# Editing a minibinder against an ABM domain-containing protein

The target was an ABM domain-containing protein from Actinomycetes, and the binder was a helical miniprotein of 94 residues.

Target sequence: MTDHEPDAKGIGAVTFVNTFTVHAEPEVFEKEFARTSEFMARQPGFVRHTLSRHAERPGQYVNVAEWTDIASFRAAVAHADFPPHAGALRALAESRPELYVARLHHAGGPPAGPATGADAPATGAPLRERDRI

Starting binder: SGEVARHLEPARREAERALARLARRLSPEIIAEIRTLVEIYLLSARAAQSSDPGRRRRSRHAMRRVLEVVREIFEQKGLPEEDLQEVYRQLRAA

In silico complex, binder last:
């Protein structure tokens, strides 16, 4: 019997990874990133995100965000209110976004070990034109 | 904080008037994009007055990038060059 509704395991979930080289003041970048995060957090399918600064290289950041599915992520990026956020971040940093689809997932406790993205479901299916910031 | 806000108030008012004039011709979505970039420009212009040379350089770079992104929006949307130059004039006067 094919299950019509996904389990709580998050199969089909996506991880969005975006690295930034910030050439503006870090506090300006972090402020505008926070505004983008607030917008994204209101979108259907958003799960969580963390923006982290590189431990040693100032001006280097990574955002790791989780979404319930790729359609929800694409709808958020296609939202009419997203372009101001993308433009703002593009003025402050260079970015390299990558999108990953979950292949192995563990939930309910401390991570048992690395869940691997060893088999991306679609090789060479990057974000078209890289919804560049 | 209050002192900083007062120093930026005239430039902010001028930018808002320019945006109001453009709003009669441009979609709300485009105005929102430009308004966000104007805010970054003005904040960066304040930071460009810092006694720290690194902060000045990064802030001036961000100001230049804002102007470039505004131009890219105008070109992508096919918007009039006259309106772009009006935005530039207001930002550079600030």
């Amino acid at each position: 019997m094919t299950d019509h509704e996904p389990d709580a395991k998050g199969i089909g979930a996506v991880t969005f990874v975006n690295t930034f080289t910030v050439h503006a003041e870090p506090e300006v970048f972090e402020k505008e990133f926070a505004r983008t995060s607030e917008f994204m957090a209101r979108q259907p399918g958003f799960v969580r995100h963390t923006l982290s600064r590189h431990a040693e290289r100032p001006g280097q950041y990574v955002n790791v965000a989780e979404w319930t599915d790729i359609a929800s992520f694409r709808a958020a990026v296609a939202h009419a209110d997203f372009p101001p956020h993308a433009g703002a971040l593009r003025a402050l940093a260079e970015s390299r976004p990558e999108l990953y689809v979950a292949r192995l997932h563990h939930a309910g406790g401390p991570p048992a070990g690395p869940a691997t993205g060893a088999d991306a479901p679609a090789t060479g299916a990057p974000l078209r034109e890289r919804d560049r910031i | 904080s209050g002192e900083v806000a007062r120093h930026l108030e005239p430039a902010r008012r001028e930018a808002e008037r320019a945006l109001a004039r453009l709003a009669r011709r441009l979609s709300p979505e485009i105005i929102a994009e430009i308004r966000t970039l104007v805010e970054i420009y003005l904040l960066s212009a304040r930071a460009a007055q810092s006694s720290d040379p690194g902060r000045r350089r990064r802030s001036r770079h961000a100001m230049r990038r804002v102007l470039e992104v505004v131009r890219e929006i105008f070109e992508q949307k096919g918007l009039p060059e006259e309106d772009l130059q009006e935005v530039y004039r207001q930002l550079r006067a600030a």

The site comprised two stretches of the target. One ran from a loop at His23 into a helix bearing Glu27, Val28, Lys31, Glu32 and Arg35. The other, from Pro83 to Leu92, was helical and presented mostly small or nonpolar residues alongside Arg90.

All structures and binding outcomes described here were computed, and none was measured. Each variant was compared with the working design, the best so far, and an edit was carried forward only where stated.

## E39R

The E39R variant was predicted to bind better than the starting design, and it became the working design. Binder Glu39, in helix 2, had formed a salt bridge with target Arg35. Arginine paired with target Glu32 instead, while lying near the like charge of Arg35. This exchange of partners did not by itself explain the gain.

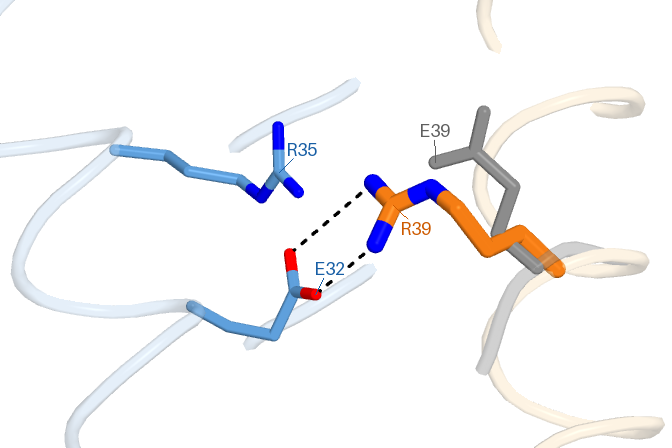
E39R beside target Glu32 and Arg35, with the old side chain gray, the new one orange and target residues blue. These views use one predicted model apiece and draw its polar contacts as dashes; some don't hold up in repeat predictions, and the text doesn't count them.

## A47L

The computed verdict on A47L was beneficial, and the edit was kept. Binder Ala47, in helix 2, had made no steady target contact, whereas leucine grazed target Glu25 and Val28. The larger nonpolar side chain may have filled space at the edge of the interface.

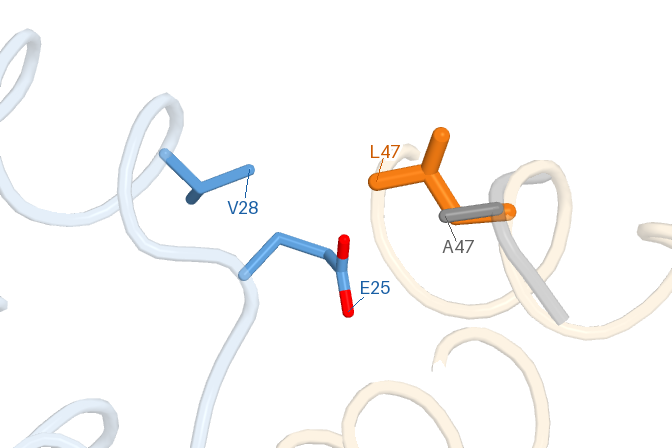
A47L beside target Glu25 and Val28.

## S59N

Predicted binding strength for S59N was lower than for the working design. Binder Ser59, in helix 3, had only brushed target Glu25. Asparagine formed a hydrogen bond to it, but binder Arg58 stopped packing against that glutamate. The new bond may have displaced a more useful contact.

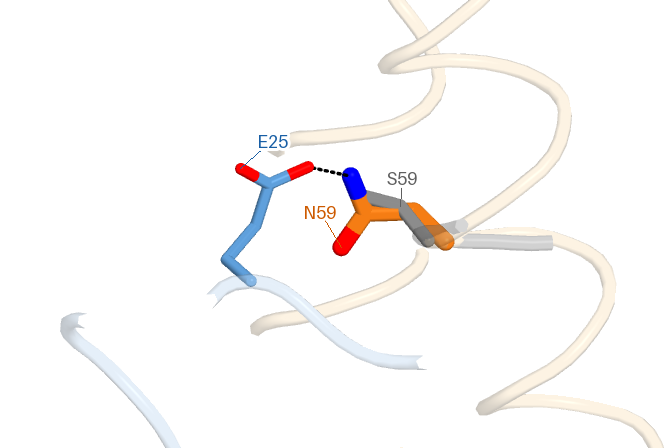
S59N beside target Glu25.

## V69D

V69D was a heavy loss for predicted binding. Binder Val69, in helix 3, had rested against target Arg90 and Ala91. Aspartate replaced this packing with a salt bridge to Arg90, while binder Glu72 lost its own. Stripping water from a carboxylate is costly, and merely relocating a bridge probably could not repay that cost.

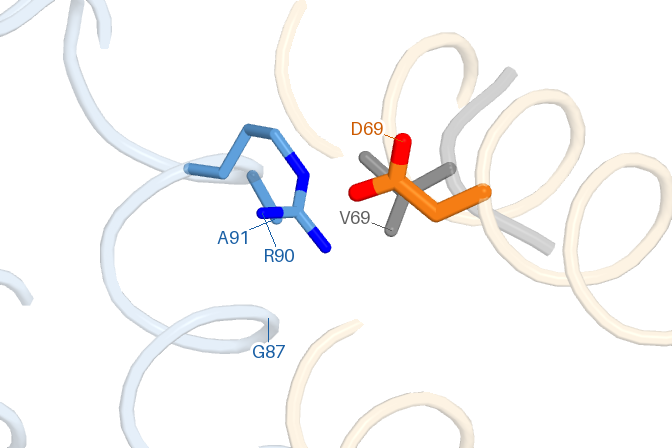
V69D beside target Gly87, Arg90 and Ala91.

## S1T

The S1T variant was modelled to bind about as well as the working design. Ser1, at the binder's amino terminus, had scarcely reached target Lys31, and threonine made no steady contact, so little seemed to be at stake.

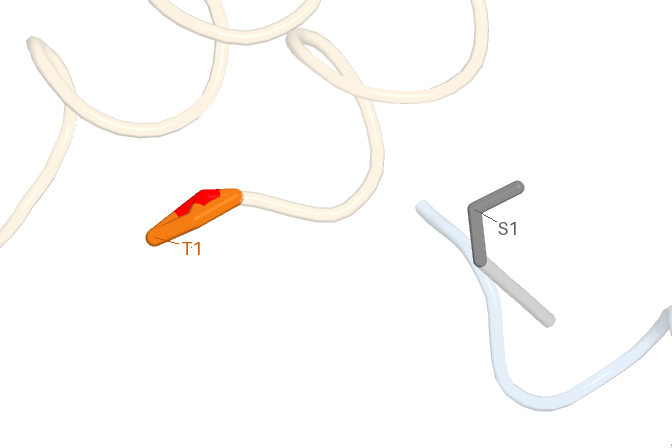
S1T, with the old binder laid onto the new pose and no target residue close enough to draw.

## E72Q

The prediction for E72Q was that the edit mattered little. Binder Glu72, in helix 3, had formed a salt bridge with target Arg90, which glutamine only skimmed. Binder Arg65 also ceased to lie close to Arg90, so reduced repulsion may have offset the lost attraction.

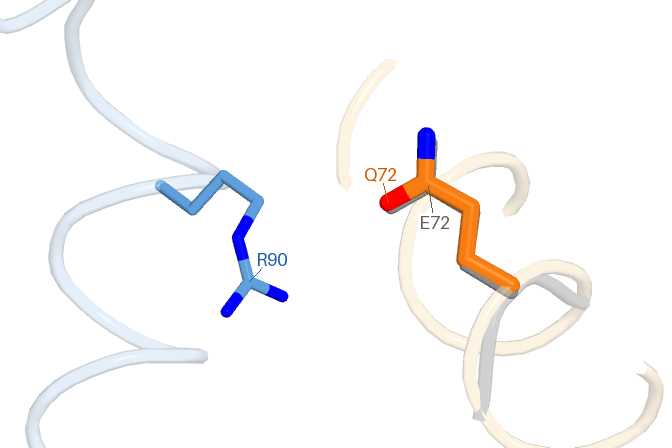
E72Q beside target Arg90.

## E33K

Expected binding strength for E33K fell far below that of the working design. In binder helix 2, both glutamate and lysine packed against target Pro83 and Pro84, although binder Arg58 lost its packing against target Glu25. These contacts did not explain so large a penalty for reversing the charge.

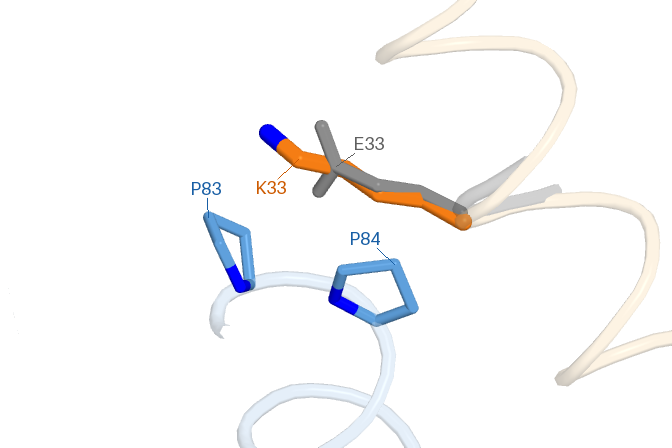
E33K beside target Pro83 and Pro84.

## V69I

V69I counted as neutral for predicted binding. Isoleucine preserved valine's packing against target Arg90 and Ala91, though binder Arg65 lost its hydrogen bond to the Arg90 backbone. Taken with V69D, this suggested that nonpolar character mattered more here than exact size.

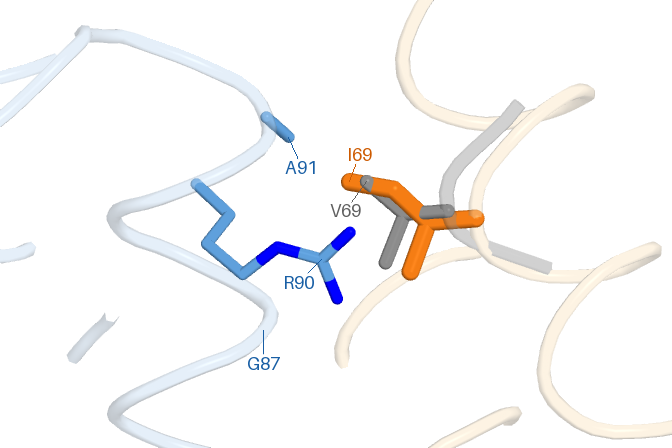
V69I beside target Gly87, Arg90 and Ala91.

## T36P

The T36P variant was a better predicted binder than the working design and replaced it. Binder Thr36, in helix 2, had packed against target Pro84, and proline reached Ala88 as well. Binder Val4, Leu8 and Leu37 gained packing against target Glu27, Lys31 and Gly87, respectively, while binder Glu33 lost its packing against Pro84.

Proline lacks a backbone amide hydrogen and often bends a helix. The scattered new contacts suggested that it had changed how the binder sat on the site.

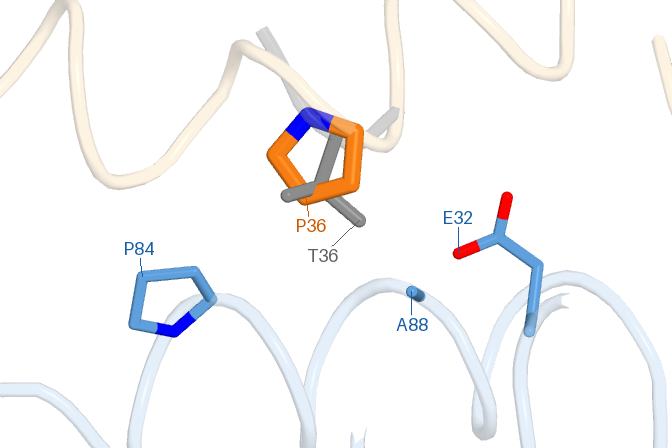
T36P beside target Glu32, Pro84 and Ala88, with the old binder laid onto the new pose.

## L8D

The computed effect of L8D was inconsequential. Binder Leu8, in helix 1, had lain against target Lys31, whereas aspartate made only glancing contact and no salt bridge. This packing apparently contributed little on its own.

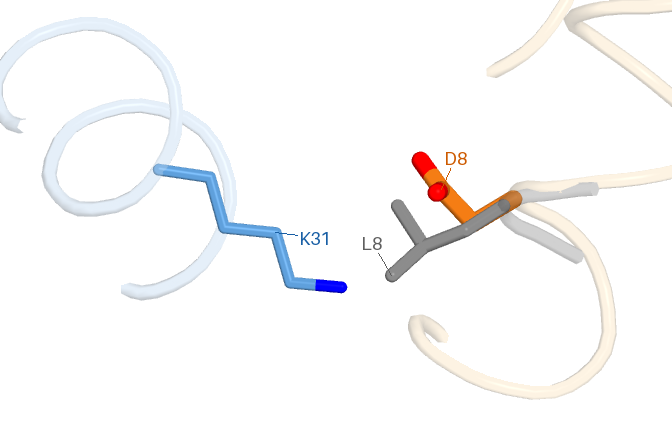
L8D beside target Lys31.

## R58E

Modelled binding for R58E was weaker than for the working design. Binder Arg58, in helix 3, had packed against target His23 and Ala24 and formed a salt bridge with Glu25. Glutamate retained only the Ala24 contact. A long, positive side chain probably suited this acidic loop better.

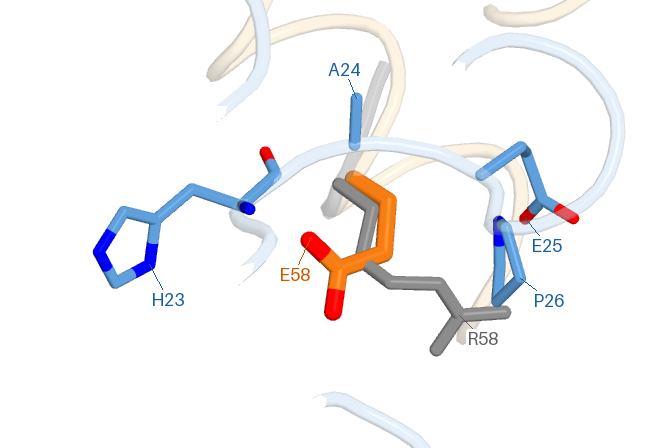
R58E beside target His23, Ala24, Glu25 and Pro26.

## E72W

E72W was neither a gain nor a loss for predicted binding. Tryptophan gave up the salt bridge from binder Glu72 to target Arg90 and touched that residue only lightly. As with glutamine, binder Arg65 no longer sat near Arg90's like charge, which may again have compensated.

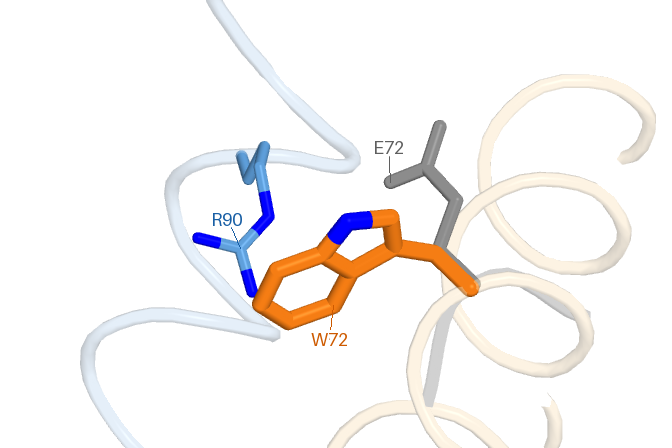
E72W beside target Arg90.

## R39E

The R39E variant was expected to bind about as well as the working design, which retained Arg39. Restoring glutamate traded a salt bridge with target Glu32 and packing against target Arg35 for a bridge with Arg35, leaving Glu32 as the nearby like charge. Arginine's earlier advantage was not evident with A47L and T36P present, so it may have depended on context.

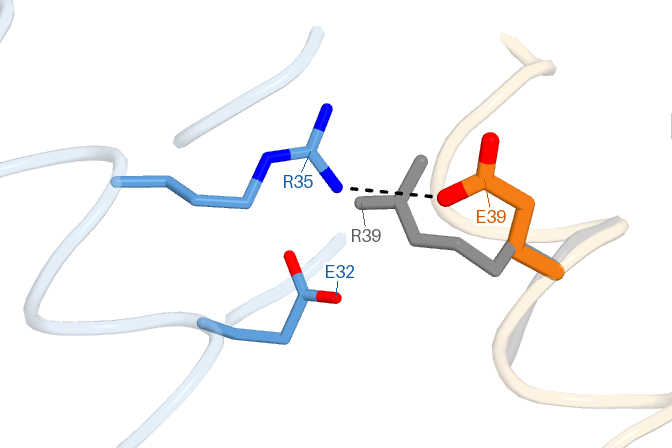
R39E beside target Glu32 and Arg35.

## V4F

The modelled verdict on V4F was little change. Binder Val4, in helix 1, had packed against target Glu27, and phenylalanine reached Val28 too. Binder Ala62 gained packing against target Ala24, while binder Leu8 lost it against target Lys31. The gains and losses may have balanced.

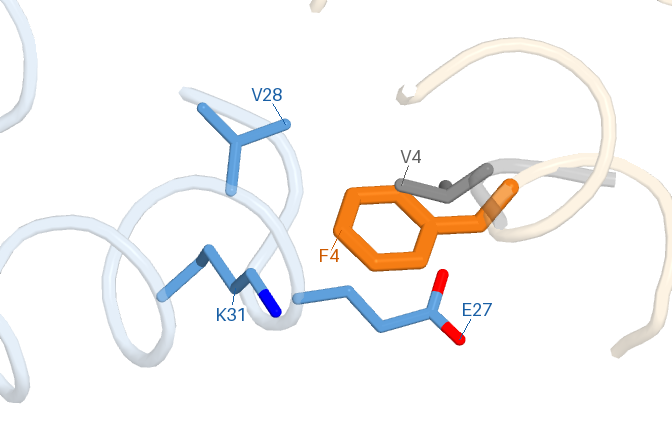
V4F beside target Glu27, Val28 and Lys31.

## I40V

Predicted binding strength for I40V was level with the working design. Binder Ile40, in helix 2, had nestled against target Glu32, Ala88 and Leu92. Valine, one carbon smaller, lost Ala88, but binder Leu37 took up that contact and perhaps covered the loss.

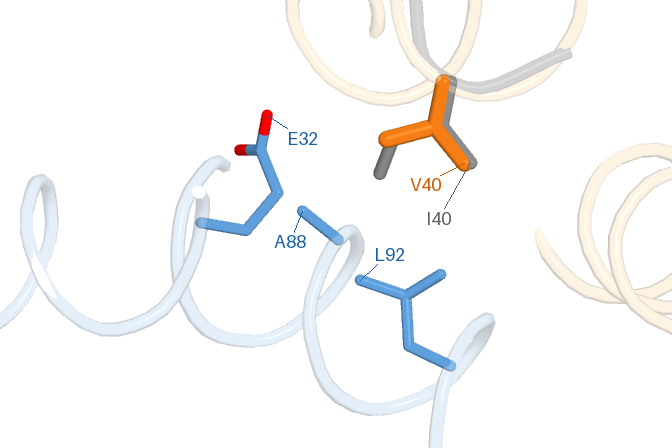
I40V beside target Glu32, Ala88 and Leu92.

## R55K

R55K was neutral for computed binding. Binder Arg55, in helix 3, had both packed against target Glu25 and formed a salt bridge with it. Lysine kept only the packing, suggesting that this bridge was dispensable.

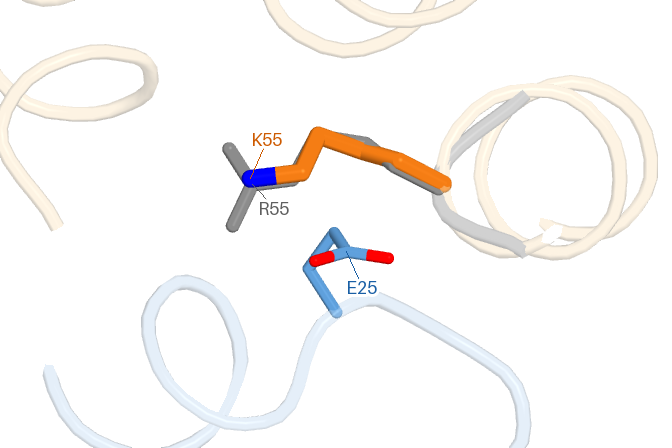
R55K beside target Glu25.

## I40F

The I40F variant was predicted to be a far worse binder than the working design. Phenylalanine kept isoleucine's contacts and added target Val28, while binder Val4 gained target Glu25. However, binder Leu37, Arg39 and Arg58 lost packing against target Gly87, Arg35 and Ala24, respectively. Since valine had been tolerated, the ring was probably too bulky to let the surrounding interface settle.

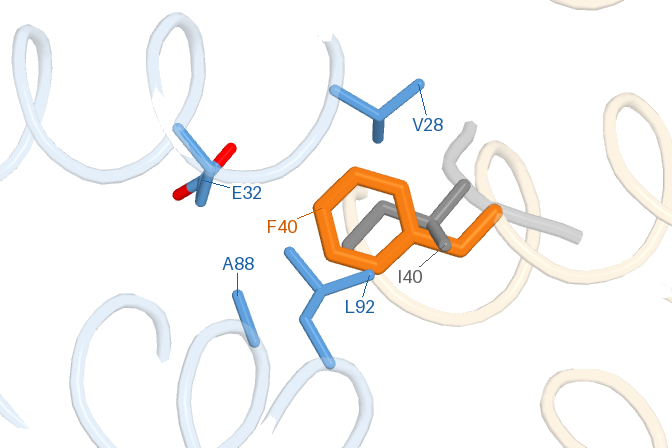
I40F beside target Val28, Glu32, Ala88 and Leu92.

## R55S

The predicted effect of R55S was negligible. Serine gave up binder Arg55's packing and salt bridge with target Glu25 for a faint contact, while binder Val4 gained packing against target Val28. Together with R55K, this implied a permissive position.

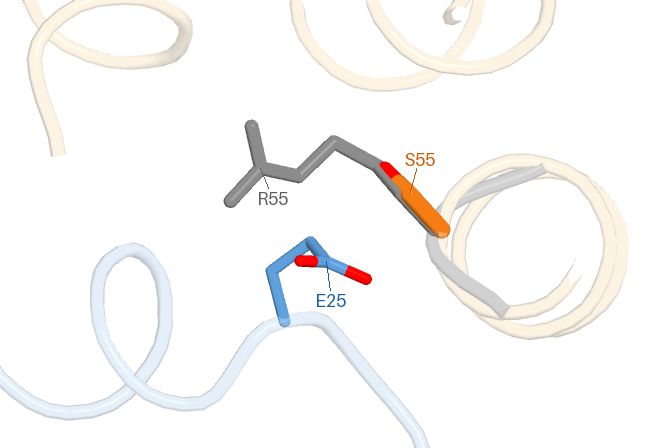
R55S beside target Glu25.

## What the predictions favored

The best design carried T36P, E39R and A47L. It was predicted to bind far better than the start, and its interface was modelled with confidence.

Final binder: SGEVARHLEPARREAERALARLARRLSPEIIAEIRPLVRIYLLSARLAQSSDPGRRRRSRHAMRRVLEVVREIFEQKGLPEEDLQEVYRQLRAA

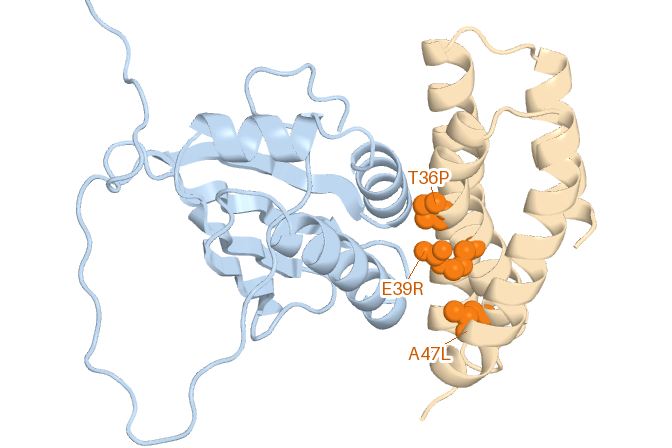
The final complex, with the target pale blue, the binder pale orange and side chains that differ from the start as orange spheres.

The predictions favored an interface carried by binder helices 2 and 3, with compact nonpolar side chains facing the target helix around Ala88 and Ala91. Isoleucine or valine served at binder positions 40 and 69, and proline was preferred to threonine at 36. Near target Glu25, they favored leucine at binder position 47, arginine at 58 and serine at 59. Glutamate was preferred at binder position 33, beside target Pro83.

Salt bridges alone were a poor guide to importance. Binder position 39 ultimately accepted either charge, and positions 55 and 72 tolerated losing their bridges. Positions 1, 4 and 8 also accepted the edits tried. The predictions weighed most heavily against lysine at binder position 33, phenylalanine at 40 and aspartate at 69, followed by glutamate at 58 and asparagine at 59.